# Shaping a nanobody against a ParB/Sulfiredoxin domain protein

A methionine on a short helix, its flexible, greasy side chain set among charged neighbours, marks the site on our target, a ParB/Sulfiredoxin domain-containing protein from Longispora fulva. The binder is a 116-residue nanobody. Every structure and binding outcome here is computed, and none has been measured.

Target sequence: MMSEVFMLGPFLYPIAAALRVIEESEREPQPVSVYRAAVNAGILTLAGAWVEPPPGNVDRERAMEVDLTKPIIVMQLDRATMVIADGRHRLVKACVLGVRELPGYLLTAEEAESIKCLIAVEEG

Starting nanobody: QVQLQESGGGLVQAGGSLRLSCVASGRTFSDDAVVWFRQAPGKERKFVAAIHGEDTEYAESVKGRFTISRDNAKNTVHLQMNSLKPEDTAVYYCHSFNRKTFKTYWGKGTQVTVSS

Residues are numbered sequentially along each chain, not by an antibody scheme. In the starting model, the target's methionine, Met64, lies against binder Val35, Phe37 and Phe47, while the binder's CDR2 and CDR3 loops reach the nonpolar target residues Leu68, Val96, Leu97, Val99 and Leu102. Each round makes a substitution in the current lead, the best design so far, and compares the two.

## Round 1: F97Y

Binder Phe97, in CDR3, rests against target Leu68, Leu97 and Val99, and F97Y adds a hydroxyl to its ring. From what the model says, this likely diminishes binding severely. The variant has no reliable pose, so we can only infer the cause: a hydroxyl among these aliphatic side chains may lack both room and a hydrogen-bond partner. Phe97 stays.

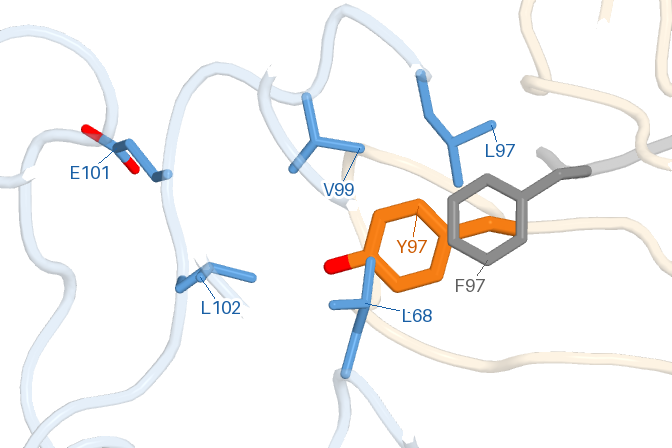
F97Y near target Leu68, Leu97 and Val99, with the old side chain gray, the new one orange and target residues blue. Only one of the repeated predictions is pictured each time, with dashes for its possible hydrogen bonds; the text counts only contacts that most of the models share.

## Round 2: D55N

Binder Asp55, in CDR2, has no consistent contact with the target, and D55N swaps its carboxylate for a neutral amide. The predicted call is improved binding relative to the current lead. Asn55 makes no consistent contact either, so contacts do not explain the gain. Shedding a negative charge might help near a site with several glutamates, but that is conjecture. D55N is carried forward.

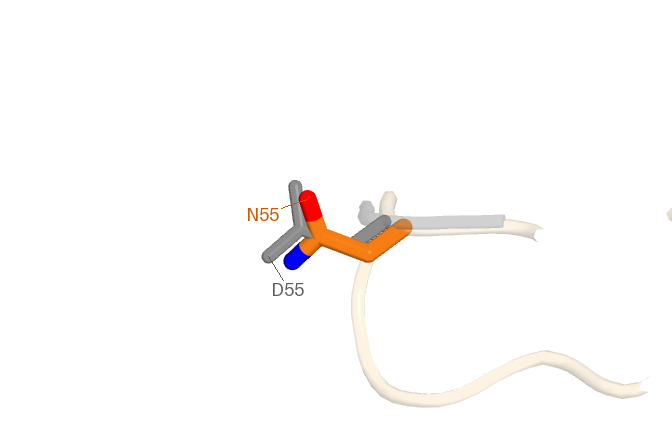
D55N, with no target residue near enough to draw.

## Round 3: E57V

Binder Glu57, in CDR2, hydrogen-bonds to target Trp50 and lies against both that residue and Val96. Should the binder carry E57V, its affinity is expected to fall. The model cannot place this variant with confidence. Valine is short and nonpolar, so it probably gives up both the reach and the hydrogen bond of glutamate. The lead is unchanged.

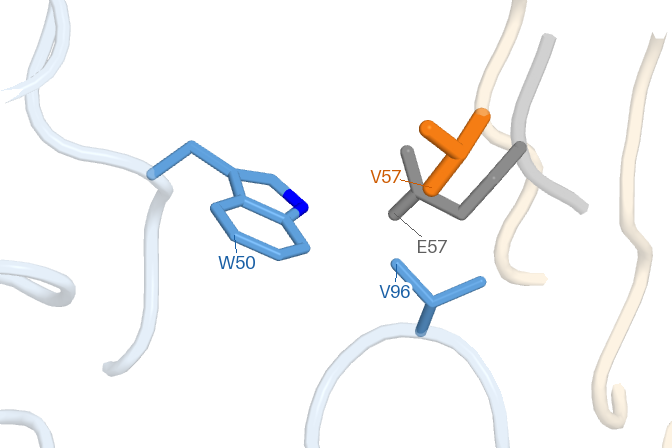
E57V beside target Trp50 and Val96.

## Round 4: E57L

E57L puts a longer hydrocarbon in place of the same glutamate, the partner of target Trp50 and Val96. Benchmarked against the current lead, the variant ranks lower for predicted binding. Leu57 still touches Val96 but loses Trp50, and binder Phe47 also loses a contact with Val96. Together with valine, this suggests that nonpolar contact cannot replace the polar tip of Glu57, which we keep.

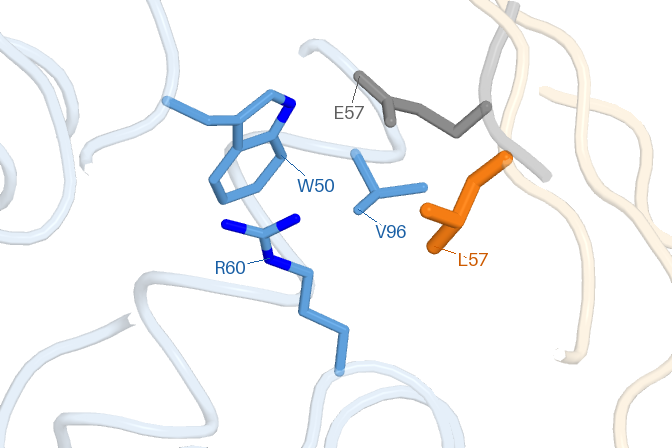
E57L with target Trp50, Arg60 and Val96.

## Round 5: F102Y

Binder Phe102, in CDR3, nestles among target Leu68, Thr69, Val99, Leu102 and Pro103. If we introduce F102Y, what we see in the prediction is much looser binding. No dependable pose emerges. Burying a hydroxyl means stripping away its water, and this mostly nonpolar patch may offer nothing in return. We discard the variant.

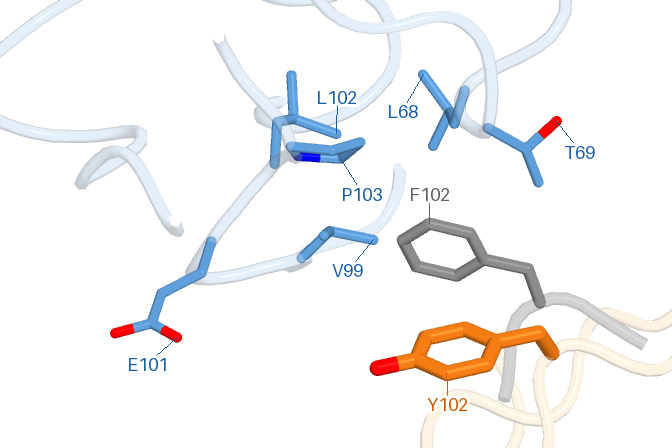
F102Y laid onto the earlier design's pose, near target Leu68, Val99, Leu102 and Pro103.

## Round 6: F102S

F102S replaces the ring that covers the target's Leu68 and Val99 patch with a small polar group. The model says this likely weakens binding a great deal, and it finds no convincing arrangement for the complex. Serine presumably leaves most of that surface uncovered. The lead keeps its phenylalanine.

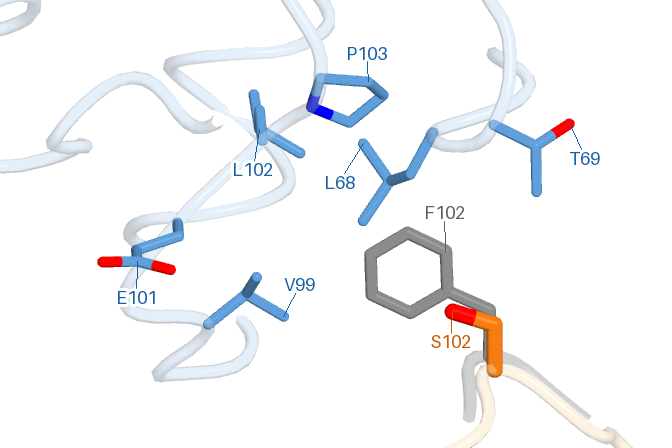
F102S superimposed on the earlier pose, with target Leu68, Thr69, Val99 and Leu102.

## Round 7: F102R

F102R offers a long, positively charged side chain where the ring meets target Leu68, Val99 and Leu102. The computed verdict is greatly weakened binding, with no trustworthy pose. Target Glu101 is nearby, but any attraction to it seems unable to repay the cost of putting a charge against hydrocarbon. The substitution is dropped.

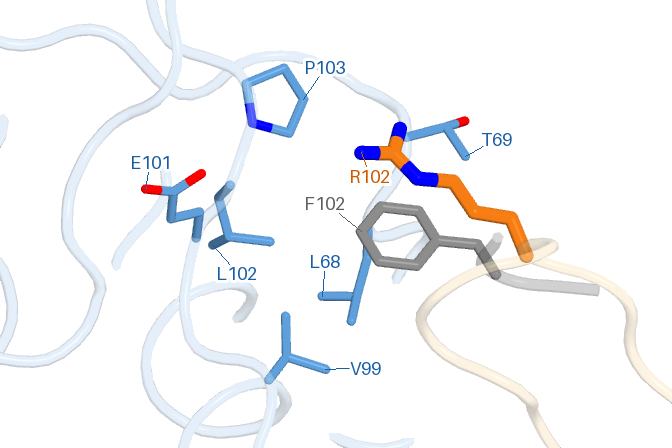
F102R laid onto the earlier pose, near target Val99, Glu101 and Leu102.

## Round 8: F102M

F102M trades the same ring, on the same patch from target Leu68 to Pro103, for a flexible nonpolar chain. Should the binder carry it, predicted affinity falls, though less steeply than with the earlier substitutions here. The pose is again uncertain. Methionine may preserve some hydrophobic contact while lacking the flat, rigid face of phenylalanine. Phe102 remains.

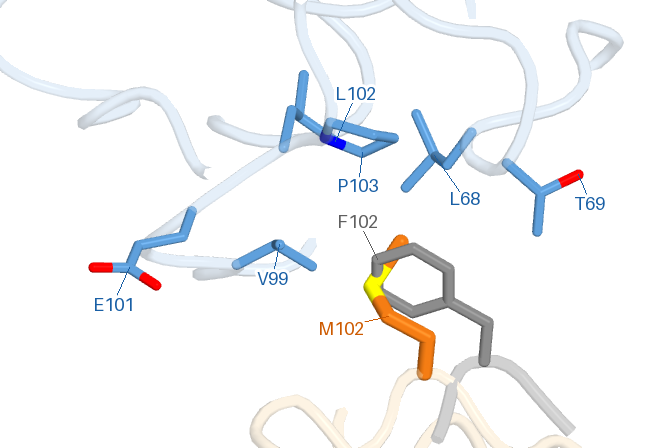
F102M among target Leu68, Thr69, Val99, Leu102 and Pro103.

## Round 9: F97W

F97W enlarges the binder ring that sits against target Leu68, Leu97 and Val99. Against the current lead, this variant ranks far lower for predicted binding and cannot be placed reliably. Tryptophan and tyrosine both add bulk and a polar group, so the space probably suits a plain phenyl ring, though we cannot separate size from polarity. The lead stands.

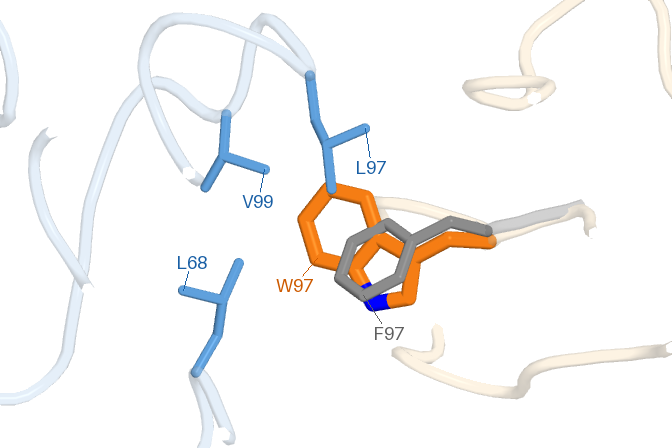
F97W superimposed on the earlier pose, with target Leu68, Leu97 and Val99.

## Round 10: A50Q

Binder Ala50, in CDR2, only grazes target Val96. If we introduce A50Q, the model shows much looser binding and no settled pose. A light contact does not always mean spare room: glutamine may wedge a long polar side chain between surfaces that need to lie close together. Ala50 is retained.

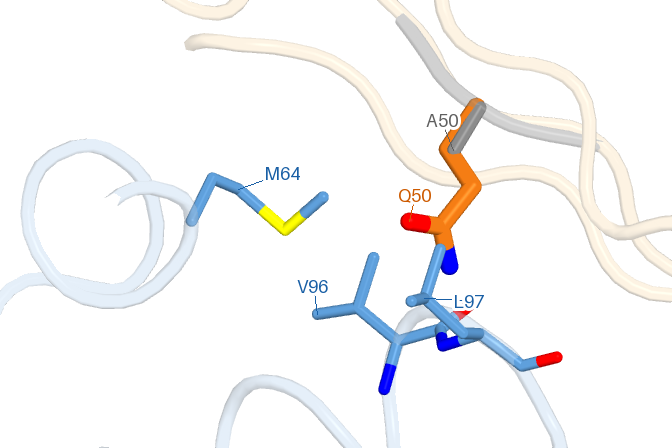
A50Q laid onto the earlier pose, facing target Met64, Val96 and Leu97.

## Round 11: A33P

Binder Ala33, in CDR1, touches target Leu97. From what the model says, A33P likely reduces binding sharply, and the variant's placement is unreliable. Proline is also small and nonpolar, but it restricts the backbone and removes its amide hydrogen, so the damage may lie in the nanobody's own shape. We keep alanine.

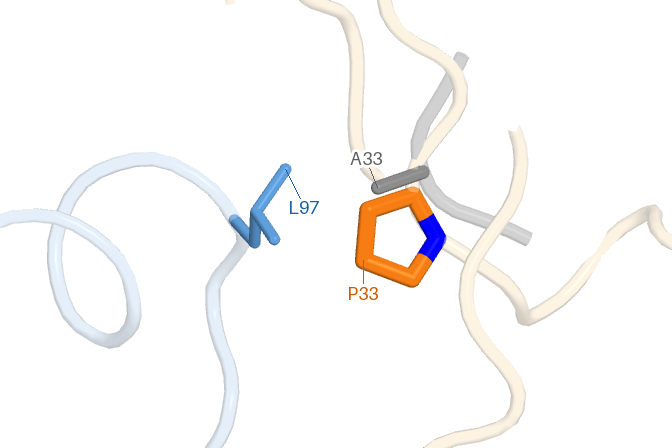
A33P next to target Leu97.

## Round 12: F102V

F102V puts a compact, branched hydrocarbon where the binder's ring contacts target Leu68, Thr69, Val99, Leu102 and Pro103. The predicted call is far weaker binding than the current lead, without a credible pose. Valine is probably too short to span the patch, which suggests that hydrophobicity alone is not enough. It is not adopted.

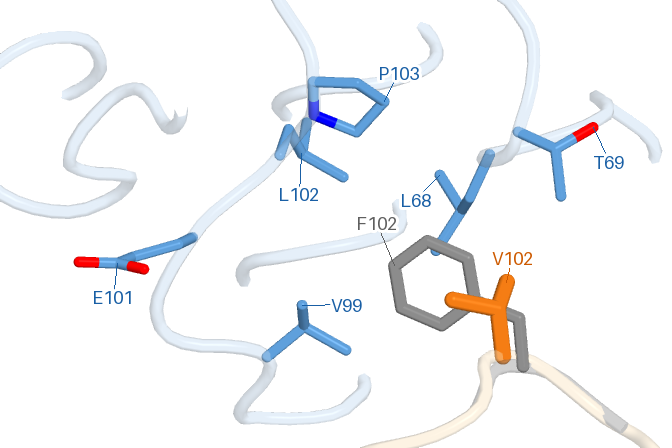
F102V with target Leu68, Val99, Leu102 and Pro103.

## Round 13: F102W

F102W presents a larger aromatic surface to those same target residues. Should the binder carry it, affinity is expected to drop steeply. The model reaches no firm pose. Since larger rings and smaller side chains both fare badly, a close match of shape looks like the requirement. The lead is still the D55N design.

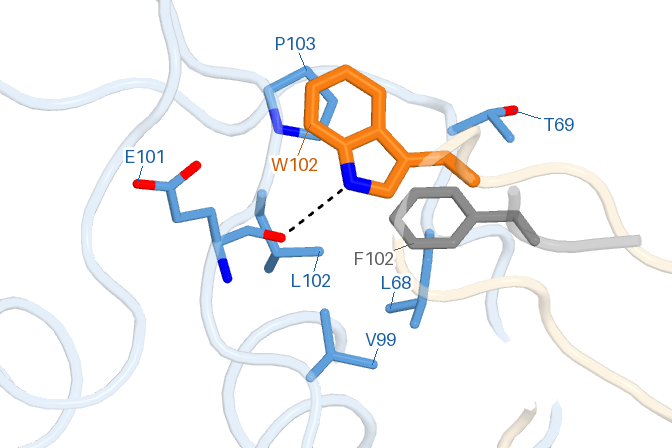
F102W near target Leu68, Thr69, Val99 and Leu102.

## Round 14: R99T

Binder Arg99, in CDR3, hydrogen-bonds to the backbone of target Gly98 and lies along Gly98 and Val99. R99T makes it short and uncharged. Benchmarked against the current lead, the variant ranks far higher for predicted binding.

Thr99 keeps only the Val99 contact, and the whole nanobody shifts. Binder Phe37 and Phe47 gain contact with target Glu65, and Phe47 forms a backbone hydrogen bond with it. Meanwhile binder Ala33 leaves target Leu97, and binder Val35 and Phe37 leave Met64. A plausible reading is that the long arginine holds the binder in a less favorable position, so a local hydrogen bond is worth trading for a better overall fit. R99T joins D55N in the lead.

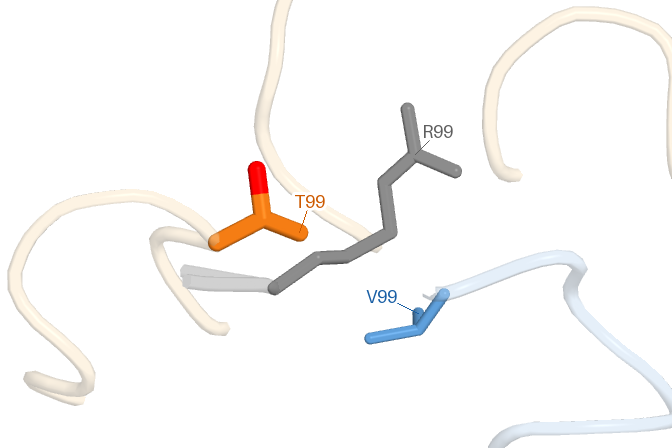
R99T beside target Val99, with the two binders superimposed.

## Round 15: T28S

Binder Thr28, in CDR1, has no lasting contact with the target. If we introduce T28S, predicted binding holds about steady. Ser28 makes no lasting contact either, and a methyl group removed away from the interface would be expected to matter little. The lead keeps Thr28.

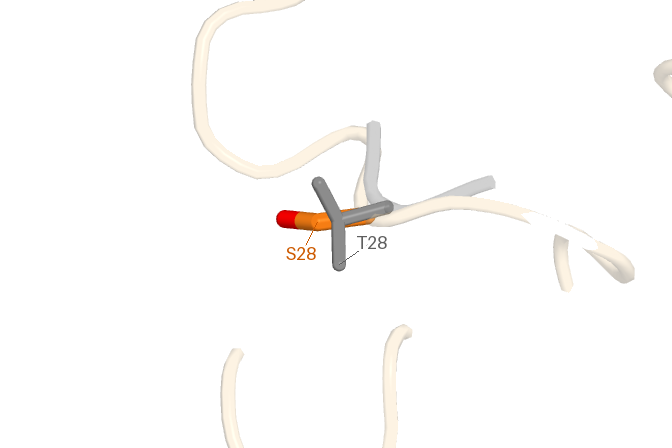
T28S, with no target residue within drawing distance.

## Round 16: A59Y

Binder Ala59, in CDR2, just brushes target Glu61. The model says A59Y likely diminishes binding. Tyr59 does lie against Glu61, so a fuller contact is not necessarily a better one. The ring may crowd the helix or shield the carboxylate from water, but the contacts do not settle the cause. Ala59 stays.

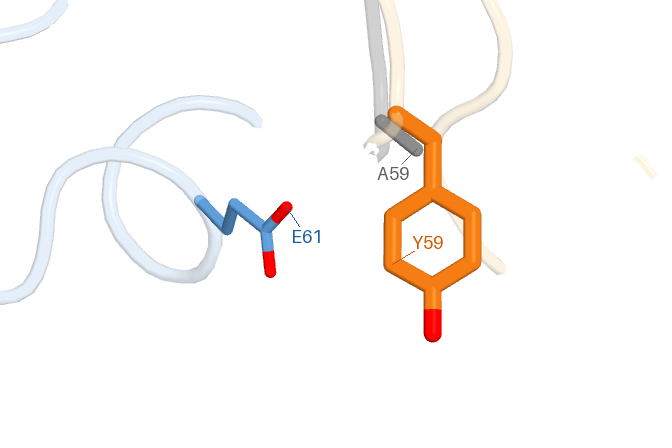
A59Y alongside target Glu61.

## Round 17: F102L

In the shifted pose, binder Phe102 rests on target Pro31, Glu101, Leu102 and Pro103, and F102L replaces it with a branched aliphatic side chain. The computed call is much weaker binding, with no secure pose. The ring's surroundings have changed, yet its shape still seems to matter, perhaps because a flat face fits well against proline rings. Phe102 is kept.

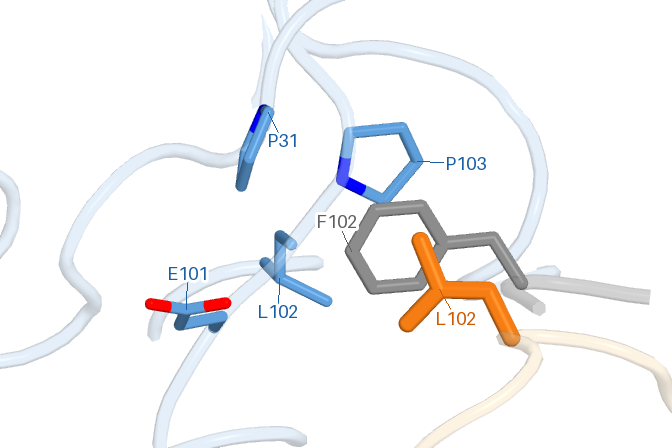
F102L among target Pro31, Glu101, Leu102 and Pro103.

## Round 18: T104S

Binder Thr104, in CDR3, sits against target Thr69, and T104S removes its methyl group while keeping the hydroxyl. Should the binder carry this substitution, its affinity is predicted to rise. Ser104 makes only glancing contact with Thr69. Less bulk may let CDR3 settle more comfortably, although the contacts alone do not show why. T104S is carried forward.

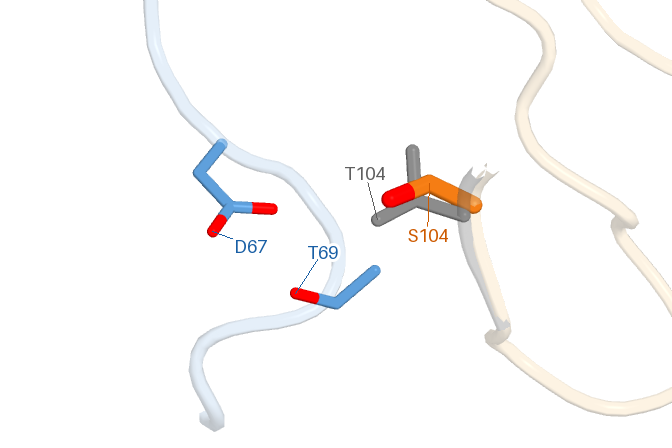
T104S near target Asp67 and Thr69.

## The best design

The best design is D55N+R99T+T104S. Its predicted binding is far better than the starting nanobody's, and its interface is modelled with confidence.

Final nanobody: QVQLQESGGGLVQAGGSLRLSCVASGRTFSDDAVVWFRQAPGKERKFVAAIHGENTEYAESVKGRFTISRDNAKNTVHLQMNSLKPEDTAVYYCHSFNTKTFKSYWGKGTQVTVSS

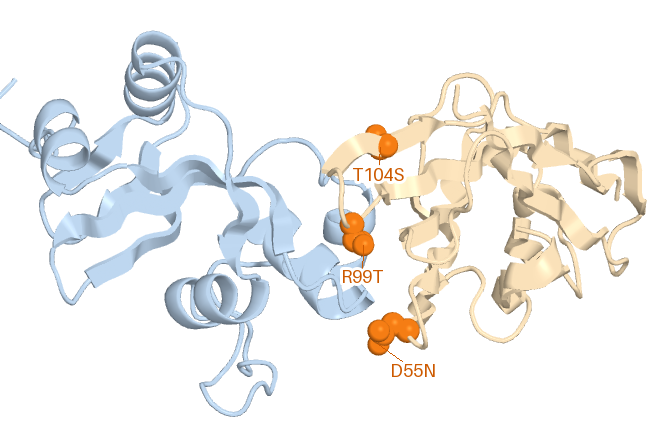
The whole final complex, with the target pale blue, the binder pale orange and the side chains that differ from the start as orange spheres.

## What this target wants from a binder

The predictions favor two CDR3 phenylalanines. In the final model, binder Phe97 lies on target Leu68, Thr69 and Leu102, while binder Phe102 covers target Pro31, Glu101, Leu102 and Pro103. Every replacement tried at either position lowers predicted binding, even tyrosine. Near these rings, short polar side chains are preferred: threonine at binder position 99, against target Val99, and serine at 104.

In CDR2, the models favor polar groups with partners. Binder His52 and Asn55 both hydrogen-bond to the backbone of target Leu97, a contact Asn55 lacks when first introduced. Binder Glu57 now forms a salt bridge with target Arg60 and touches Met64 and Val96. The framework completes the interface, with binder Phe37 on target Glu65, Phe47 on Met64 and Glu65, and a backbone hydrogen bond between binder Glu60 and target Glu61. Positions 37, 47, 52 and 60 are not varied, so their importance rests on modelled contacts alone.

The predictions argue against valine or leucine at binder position 57, proline at 33, arginine at 99, and bulky replacements for the alanines at 50 and 59, though several of these are tested only before the pose shifts. Overall, they favor keeping the well-fitted rings and giving them room to settle, with modest side chains around them.